The target was the antitoxin HicB from Oerskovia.

Target sequence: MSSTTYQAQVRRDGRWWFVYVPELDTAGQARTLSEARDVAQEVIGLYLDIEPETVSVELEIELPEAARELWTVAAEREAEARAAVAAAAAMRREAIRKMTHDGISQADSARALGISQQRVSQLIHS

Starting binder sequence: PSLEELKKILEKELREKVKKEVYENGKDPRIGVSLLKILRKIVNKYAGGESKEDRKEIVKYLFFKLIEFANKFEEEAEQ

Predicted starting complex, target first:
Amino acid sequence: MSSTTYQAQVRRDGRWWFVYVPELDTAGQARTLSEARDVAQEVIGLYLDIEPETVSVELEIELPEAARELWTVAAEREAEARAAVAAAAAMRREAIRKMTHDGISQADSARALGISQQRVSQLIHS
Amino acid sequence: PSLEELKKILEKELREKVKKEVYENGKDPRIGVSLLKILRKIVNKYAGGESKEDRKEIVKYLFFKLIEFANKFEEEAEQ
């Protein structure tokens, strides 16, 4: 028995999910996503002339284009926000290092910056 | 029969069996597993003697015709 797992690309096409198997350049159609695996197995089995139940399939479900665009932009915005937070943390560390080089105590730095002395110490030793 | 003639024969058989499932047996014209099993029966019945390459070409041809037929029959069944 083959251990090959076929990839099936599933995209919305009108009222149906189009199920494409690029490795074999063959396709099926499913009314619901719950049927997509069975459709992939049946079309692959038909194409290769083997029993569908023996076919191993991994699905890759494509979002509708408009939804995919929004989902992608949201992820990019989240990544940018994480980078901005990291940059801000780096700037805070640098600010405290400059105050230390000027001879300002950790206690005075905490008061001037409006944070705890424990937080100043954490930033210095990070 | 030539490969092209065989495709036309099988397409006709596929069309009639799908029409029967939709109009006479009241089935949803869904292109799921049940219609694929009909396609398998047709291919096995009429193309069992073909080379593997020719069989694969026939299967691809009829699969895309199945999509076309089911879309048309679904539209008609909604009336």
């Amino acid at each position: 028995m083959s251990s090959t797992t076929y990839q099936a690309q599933v995209r919305r096409d009108g009222r149906w999910w189009f199920v494409y198997v690029p490795e074999l350049d063959t396709a099926g159609q499913a009314r619901t996503l719950s049927e997509a695996r069975d459709v992939a197995q049946e079309v692959i089995g038909l194409y290769l002339d083997i029993e569908p139940e023996t076919v191993s399939v991994e699905l890759e479900i494509e979002l509708p284009e408009a939804a995919r665009e929004l989902w992608t932009v949201a992820a990019e915005r989240e990544a940018e926000a994480r980078a901005a937070v990291a940059a801000a943390a780096a700037m805070r560390r640098e600010a405290i290092r400059k105050m230390t080089h000027d001879g300002i105590s950790q206690a005075d730095s905490a008061r001037a910056l409006g944070i705890s002395q424990q937080r100043v110490s954490q930033l210095i030793h990070s | 029969p030539s490969l092209e003639e065989l495709k036309k024969i099988l397409e006709k058989e596929l069309r009639e069996k799908v029409k029967k499932e939709v109009y006479e047996n009241g089935k949803d014209p869904r292109i799921g597993v049940s219609l694929l099993k009909i396609l398998r029966k047709i291919v096995n019945k009429y193309a069992g003697g073909e080379s593997k390459e020719d069989r694969k070409e026939i299967v691809k041809y009829l699969f895309f015709k199945l999509i076309e037929f089911a879309n048309k029959f679904e539209e008609e069944a909604e009336q």

All structures and effects described here were computed, by comparing predicted interfaces, and none was measured.

## Variant 1

L39H + R55Q was predicted to destabilize the complex. In the parent sequence, binder L39 lay against target L46, while binder R55 hydrogen-bonded to the L46 backbone and formed a salt bridge with target D49. The variant could not be placed reliably on the target. Glutamine is shorter than arginine and uncharged, so losing the salt bridge may have contributed.

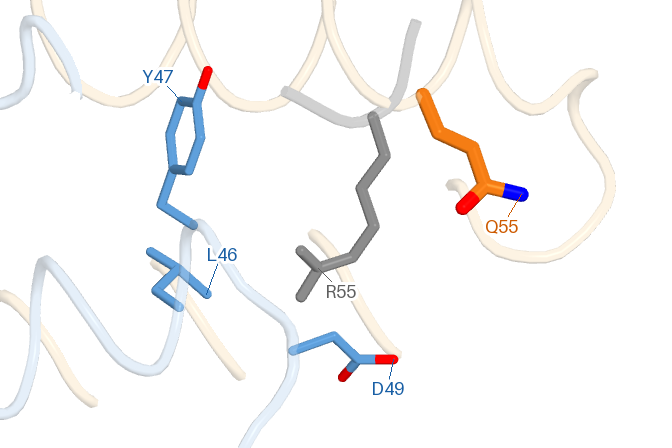
R55Q beside target L46, Y47 and D49, with the old side chain gray, the new one orange and the target's residues blue. Dashes in these pictures mark polar contacts in a single prediction; only those that persist from model to model count as bonds in the text.

## Variant 2

V33R + K56H was predicted to be damaging. Binder V33, in helix 2, had rested on target D38 and V39, and binder K56, in helix 3, on target Y47. No dependable binding mode emerged. Arginine may have been too large for the valine's place, and histidine lacks the flexible chain that lysine can lay along an aromatic ring.

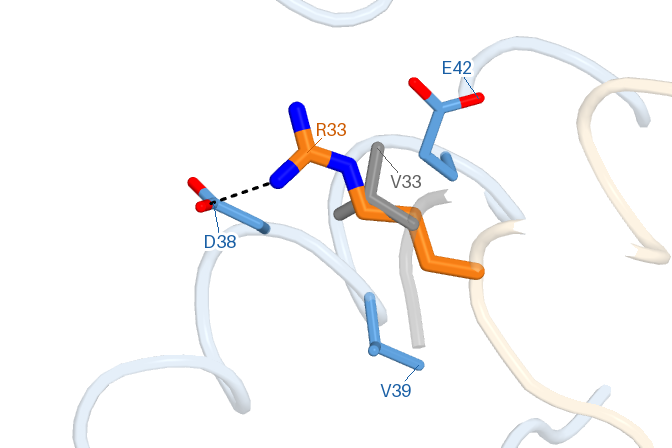
V33R beside target D38, V39 and E42.

## Variant 3

G32Q + V59Y + N71L was predicted to destabilize the complex. Binder V59 had sat against target L46, whereas binder G32 only grazed target Q29 and V39, and binder N71 grazed Q29. The variant's position was uncertain. Added bulk at 32 or 59 could have held the two proteins apart.

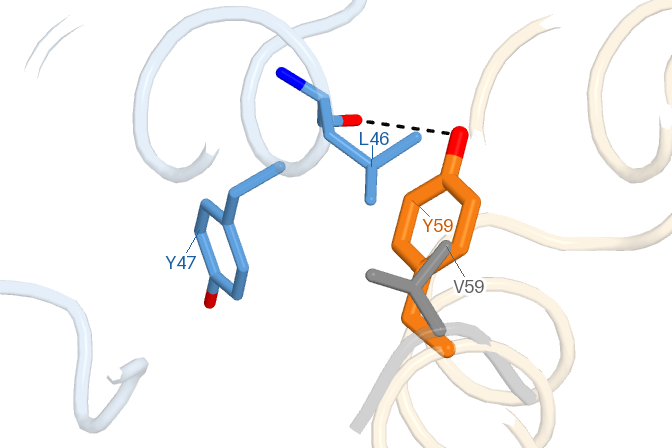
V59Y beside target L46 and Y47.

## Variant 4

For I31T + R40Y + K60V, the predicted effect was damaging. Binder I31 had lightly brushed target W16 and Q29, binder R40 had leaned on target L46, and binder K60 had formed a salt bridge with target D25. With no trustworthy arrangement for the variant, the loss could not be traced to any one substitution.

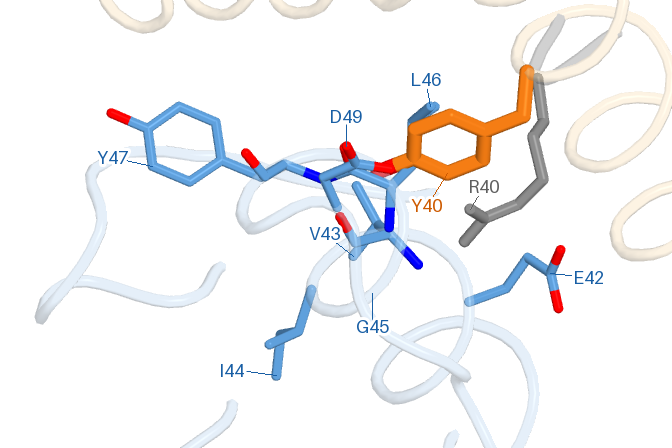
R40Y, with the variant laid onto the earlier design's pose, near target E42, L46, Y47 and D49.

## Variant 5

K56Y + N71L was predicted to be tolerated, with no gain, so the parent sequence stayed. The binder, however, sat differently on the target. Its residue 56 left target Y47 and, as tyrosine, met target R11, F18 and Y20, a partly aromatic surface that could suit a ring. Binder L71 lost the asparagine's faint contact with target Q29. This result said little about either substitution in the original orientation.

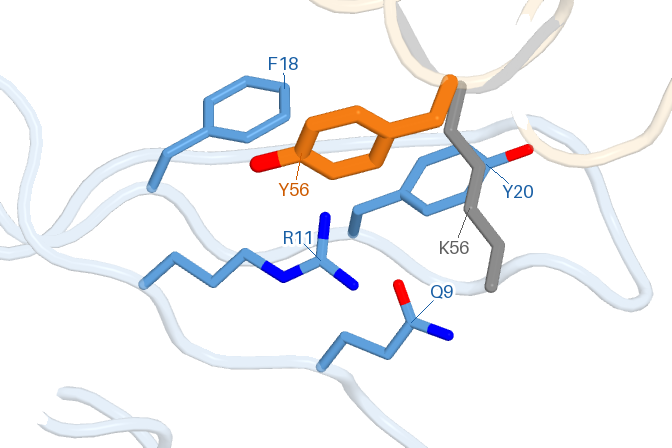
K56Y, with the old binder laid onto the new pose, near target Q9, R11, F18 and Y20.

## Variant 6

I31V + K56R + K60V was predicted to leave stability about the same and was not carried forward. Binder V31 settled against target Q29 and hydrogen-bonded to it through the backbone. Binder R56 kept the contact with target Y47, as expected of another long, basic side chain. Binder V60 gave up the salt bridge to target D25 and only skimmed Y47. That bridge was either dispensable or offset by the new bonds.

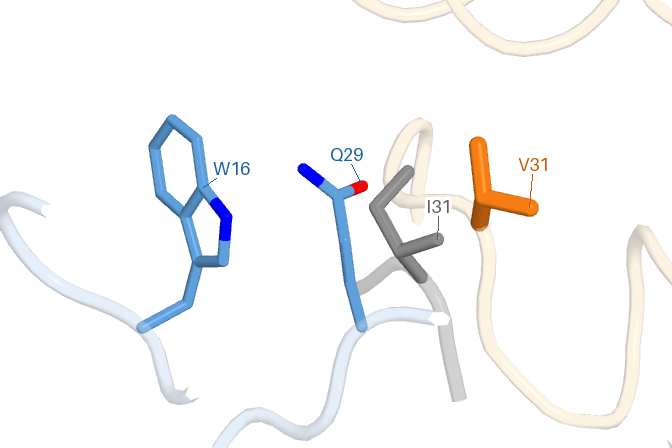
I31V beside target W16 and Q29.

## Variant 7

L39H + K56H + A70P was predicted to destabilize the complex, and the binder found no well-defined position. The histidines replaced binder residues that had touched target L46 and Y47, and each had already appeared in a damaging variant. Binder A70 had no consistent target contact, but proline lacks the backbone NH that a helix needs and may have distorted helix 3.

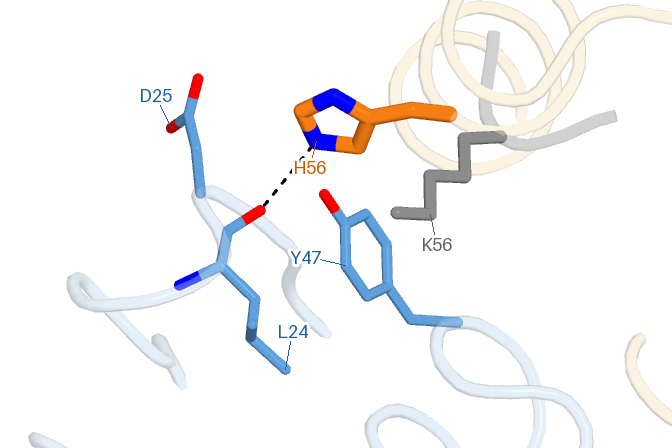
K56H beside target L24, D25 and Y47.

## Variant 8

R40I + K56I was predicted to be damaging. Binder R40 and K56 had lain along target L46 and Y47, respectively, and no reliable structure of the complex was obtained without them. Isoleucine is hydrophobic but short and branched near the backbone, so it may have been unable to reproduce those contacts.

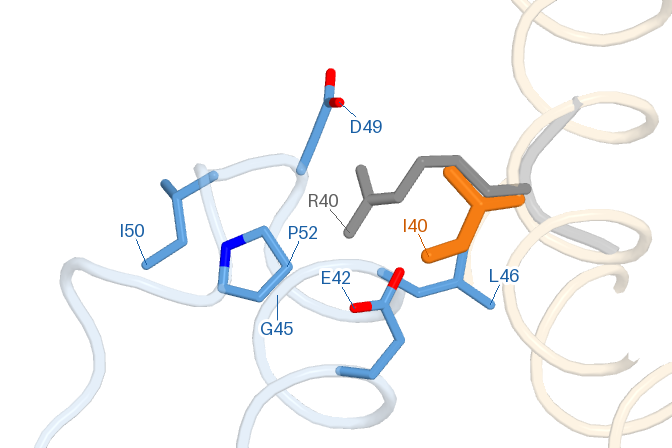
R40I, with the variant laid onto the earlier design's pose, near target E42, L46, D49 and P52.

## Variant 9

F64Y + F69L was predicted to stabilize the complex, and it became the parent sequence. Neither helix 3 position touched the target consistently before or after, so direct contacts did not explain the gain. Elsewhere, binder G32 acquired a backbone-to-backbone hydrogen bond with target Q29. The substitutions may have acted indirectly, by adjusting how the binder's helices fitted together.

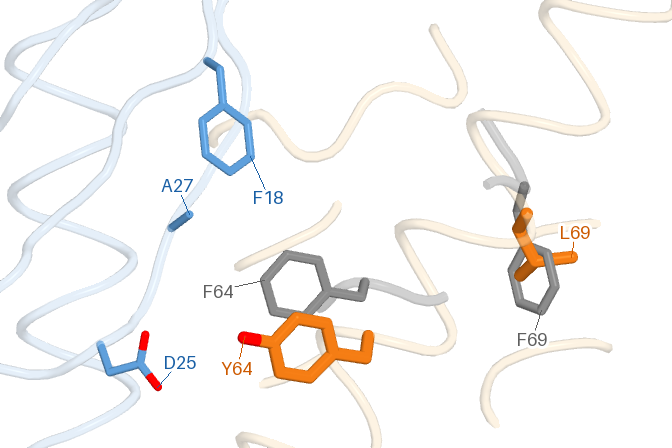
F64Y + F69L, shown with target F18, D25 and A27.

## Variant 10

V59L + E78H was predicted to destabilize the complex severely. In the parent sequence, binder V59 met target L46, and binder E78, near the C-terminus, formed a salt bridge with target R15. The variant had no convincing placement. Histidine removed the negative charge, while leucine, like tyrosine earlier, may have been too large for position 59.

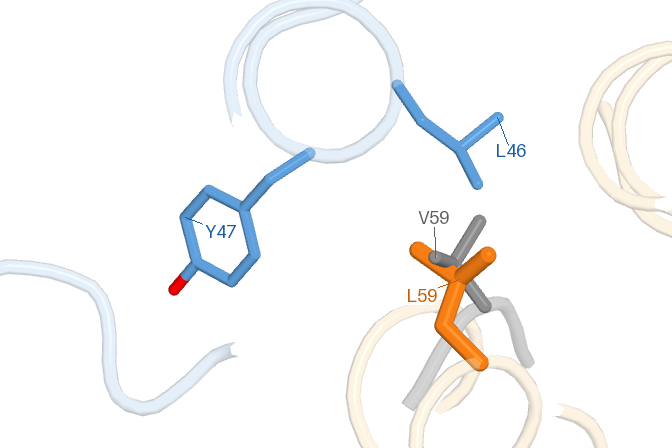
V59L beside target L46 and Y47.

## Variant 11

D28E + I31Y was predicted to be highly damaging. Binder D28, in the loop before helix 2, had touched target R31. Binder I31 by then lay against target Q29 and hydrogen-bonded to it through the backbone. How the variant would sit remained unresolved. Glutamate preserved the charge, which made the bulky tyrosine the likelier cause, although neither was tested alone.

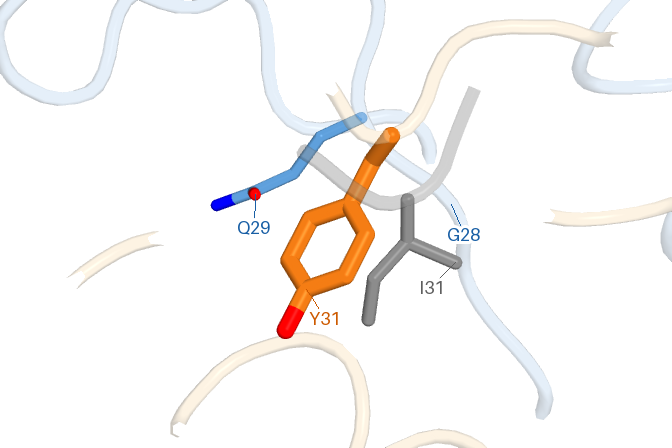
I31Y beside target G28 and Q29.

## Variant 12

With R40S + K56A + A77Q, the complex was predicted to be strongly destabilized. Binder R40 had covered target L46, paired with target D49 and hydrogen-bonded to the backbone of target I50. Binder K56 had rested on target Y47, and binder A77 was just within reach of target R15. No clear binding mode survived, plausibly because serine and alanine left much of the L46 and Y47 patch uncovered.

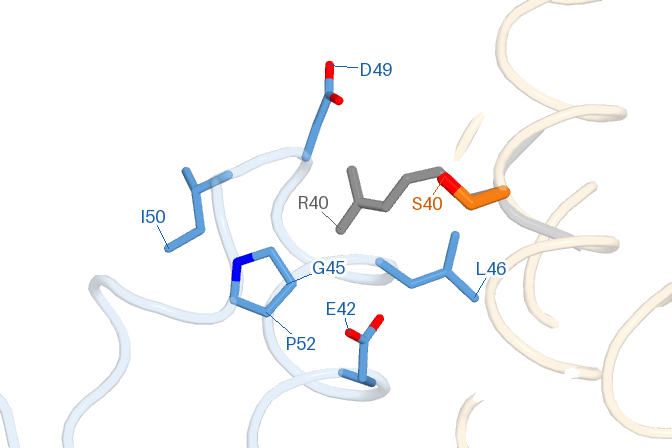
R40S near target E42, L46, D49 and I50.

## Variant 13

R40Q + R55K was predicted to be very damaging, conservative though it looked. Both binder arginines had formed salt bridges with target D49, and they had hydrogen-bonded to the target backbone, R40 at I50 and R55 at L46. The variant could not be positioned with confidence. Lysine kept the charge at 55 but lacked the broad hydrogen-bonding guanidinium group, which may have mattered all the more with residue 40 neutral.

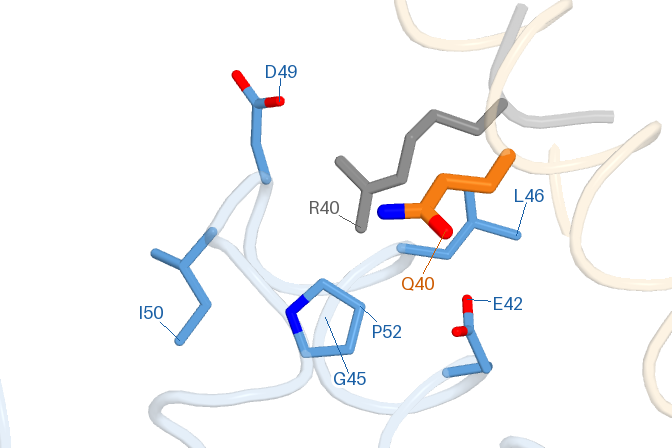
R40Q near target E42, L46, D49 and I50.

## Variant 14

R30N + I31L + L39E was predicted to be highly advantageous, and it became the parent sequence. Binder R30 had lain against target W16 and Q29, whereas N30 only brushed target E35. Binder residue 31 left Q29 and, as leucine, met W16, a good hydrophobic match. Binder E39 kept the contact with target L46, presumably through its methylene groups.

Binder G32 exchanged its backbone hydrogen bond to target Q29 for one to E35. The backbone of binder V33 also bonded to E35, and that of binder P29 to target T32. Binder R40 lost its bond to target I50, and binder F63 its contact with target A27. The gain may have come from reseating the start of helix 2, whose free backbone NH groups suit a carboxylate, but no single substitution could be credited.

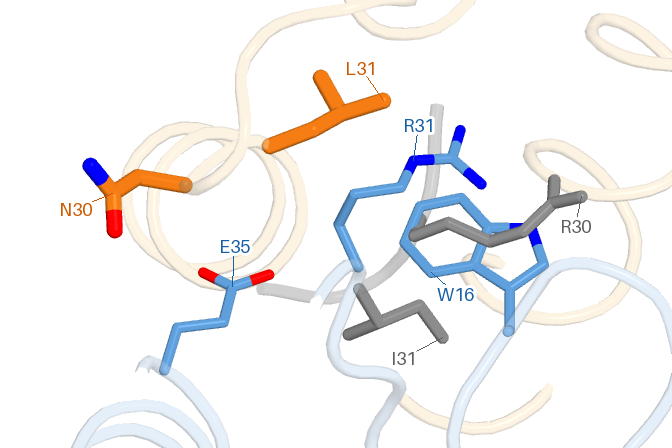
I31L + R30N, with the old binder laid onto the new pose, near target W16, R31 and E35.

## Variant 15

V33I + R40L + Y64V was predicted to destabilize the complex greatly. In the new parent sequence, binder V33 fitted against target D38 and V39, and binder R40 paired with target E42 while touching L46 and P52. Binder Y64 now lay on target A27 and hydrogen-bonded to the backbone of target D25. The variant's placement was unreliable. Crowding at 33, the change at 40 or loss of the ring at 64 could each have contributed.

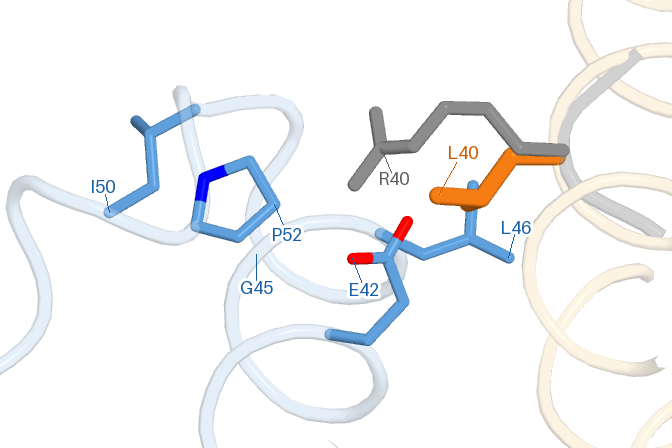
R40L, with the variant laid onto the earlier design's pose, near target E42, L46 and P52.

## Variant 16

R40E + Y64F + E75L was predicted to be tolerated, without displacing the parent sequence. Binder E40 still touched target L46 but brought a like charge close to target E42. Binder F64 lacked the hydrogen bond to target D25 yet lay against target T26 and A27, and binder L75 lost a marginal contact with target R15. Elsewhere, binder P29 released target T32, while binder L31 and V33 gained contacts with target E35, and V33 with E42. These may have compensated, but a positive charge at 40 was evidently not essential here.

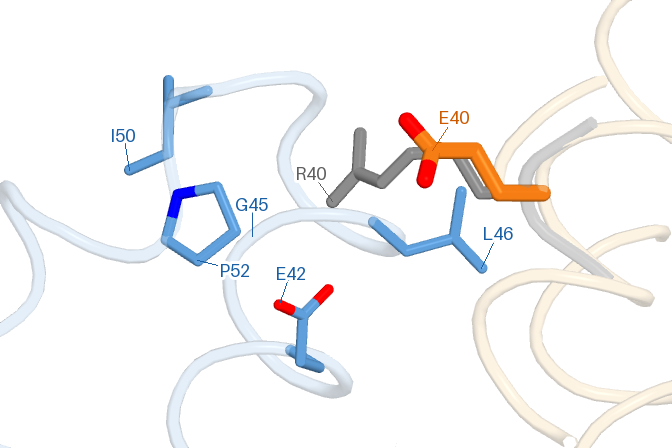
R40E near target E42, L46 and P52.

## Variant 17

For E74D + E78A, no appreciable change in stability was predicted, and the parent sequence was kept. Binder E74 had touched target R15, hydrogen-bonded to target W16 and paired with target R31. D74 touched R15 and W16 and formed salt bridges with both arginines, perhaps making up for the bridge to R15 that binder A78 could no longer provide. Binder L31 and A70 gained contacts with target R31 and W16, respectively, while binder I67 left target F18.

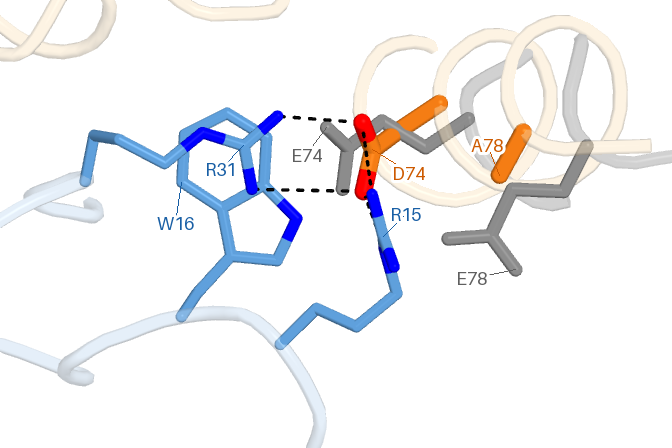
E74D + E78A beside target R15, W16 and R31.

## Variant 18

R55Q + K60T + A70I was predicted to be damaging and was not kept. Binder Q55 only grazed target D49, losing the salt bridge and the hydrogen bond to the target L46 backbone. Binder K60 had bonded to the backbone of target L24 and touched D25 and Y47, whereas T60 scarcely reached Y47. Binder F63 also lost target V43, L46 and Y47. These losses apparently outweighed the new contact of binder I70 with target W16 and new polar contacts from binder K37, R40 and K52.

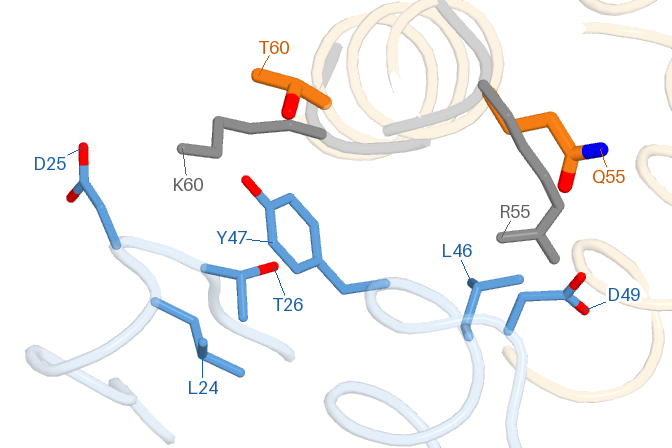
K60T + R55Q near target L24, D25, L46, Y47 and D49.

## Final design and target preferences

The best design was variant 14, which carried R30N + I31L + L39E + F64Y + F69L. Its interface was modelled with confidence, and the complex was predicted to be far more stable than the starting one.

Final binder sequence: PSLEELKKILEKELREKVKKEVYENGKDPNLGVSLLKIERKIVNKYAGGESKEDRKEIVKYLFYKLIELANKFEEEAEQ

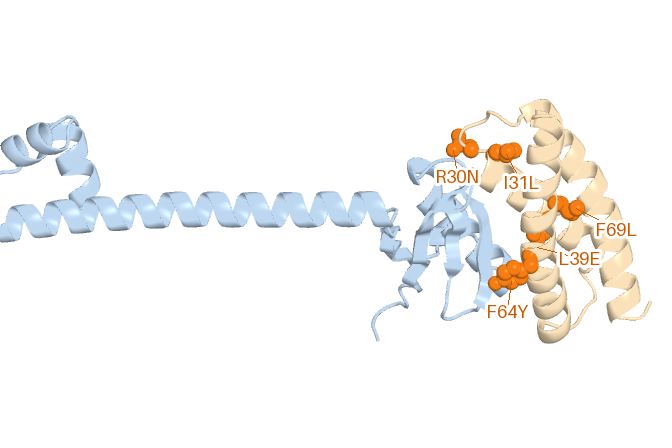
The whole final complex, with the target pale blue, the binder pale orange and the side chains that differ from the start as orange spheres.

The predictions favored hydrophobic cover for the target helix bearing V39, V43, L46 and Y47, supplied by binder V33, L36, V59 and F63 and the long side chains at 39, 40, 56 and 60. They also favored arginine at binder 55, facing target D49, and lysine or arginine at 56, along target Y47. Arginine suited binder 40, although glutamate was tolerated in one combination.

At the start of helix 2, the favored arrangement had binder L31 on target W16 and the backbone of binder G32 and V33 bonded to target E35. Along the target's strands, it had an aromatic ring at binder 64 over A27, binder I67 against F18 and A27 to Q29, and binder N71 hydrogen-bonded to W16 and Q29. Acidic residues at binder 74 and 78 complemented target R15 and R31, and aspartate at 74 appeared able to serve alone.

The predictions disfavored variants with larger residues at binder 32, 33 or 59, threonine or tyrosine at 31, histidine at 39 or 56, uncharged residues at 40, proline at 70, or any replacement of R55. Because every variant combined substitutions, these preferences were inferred from patterns and not from isolated changes.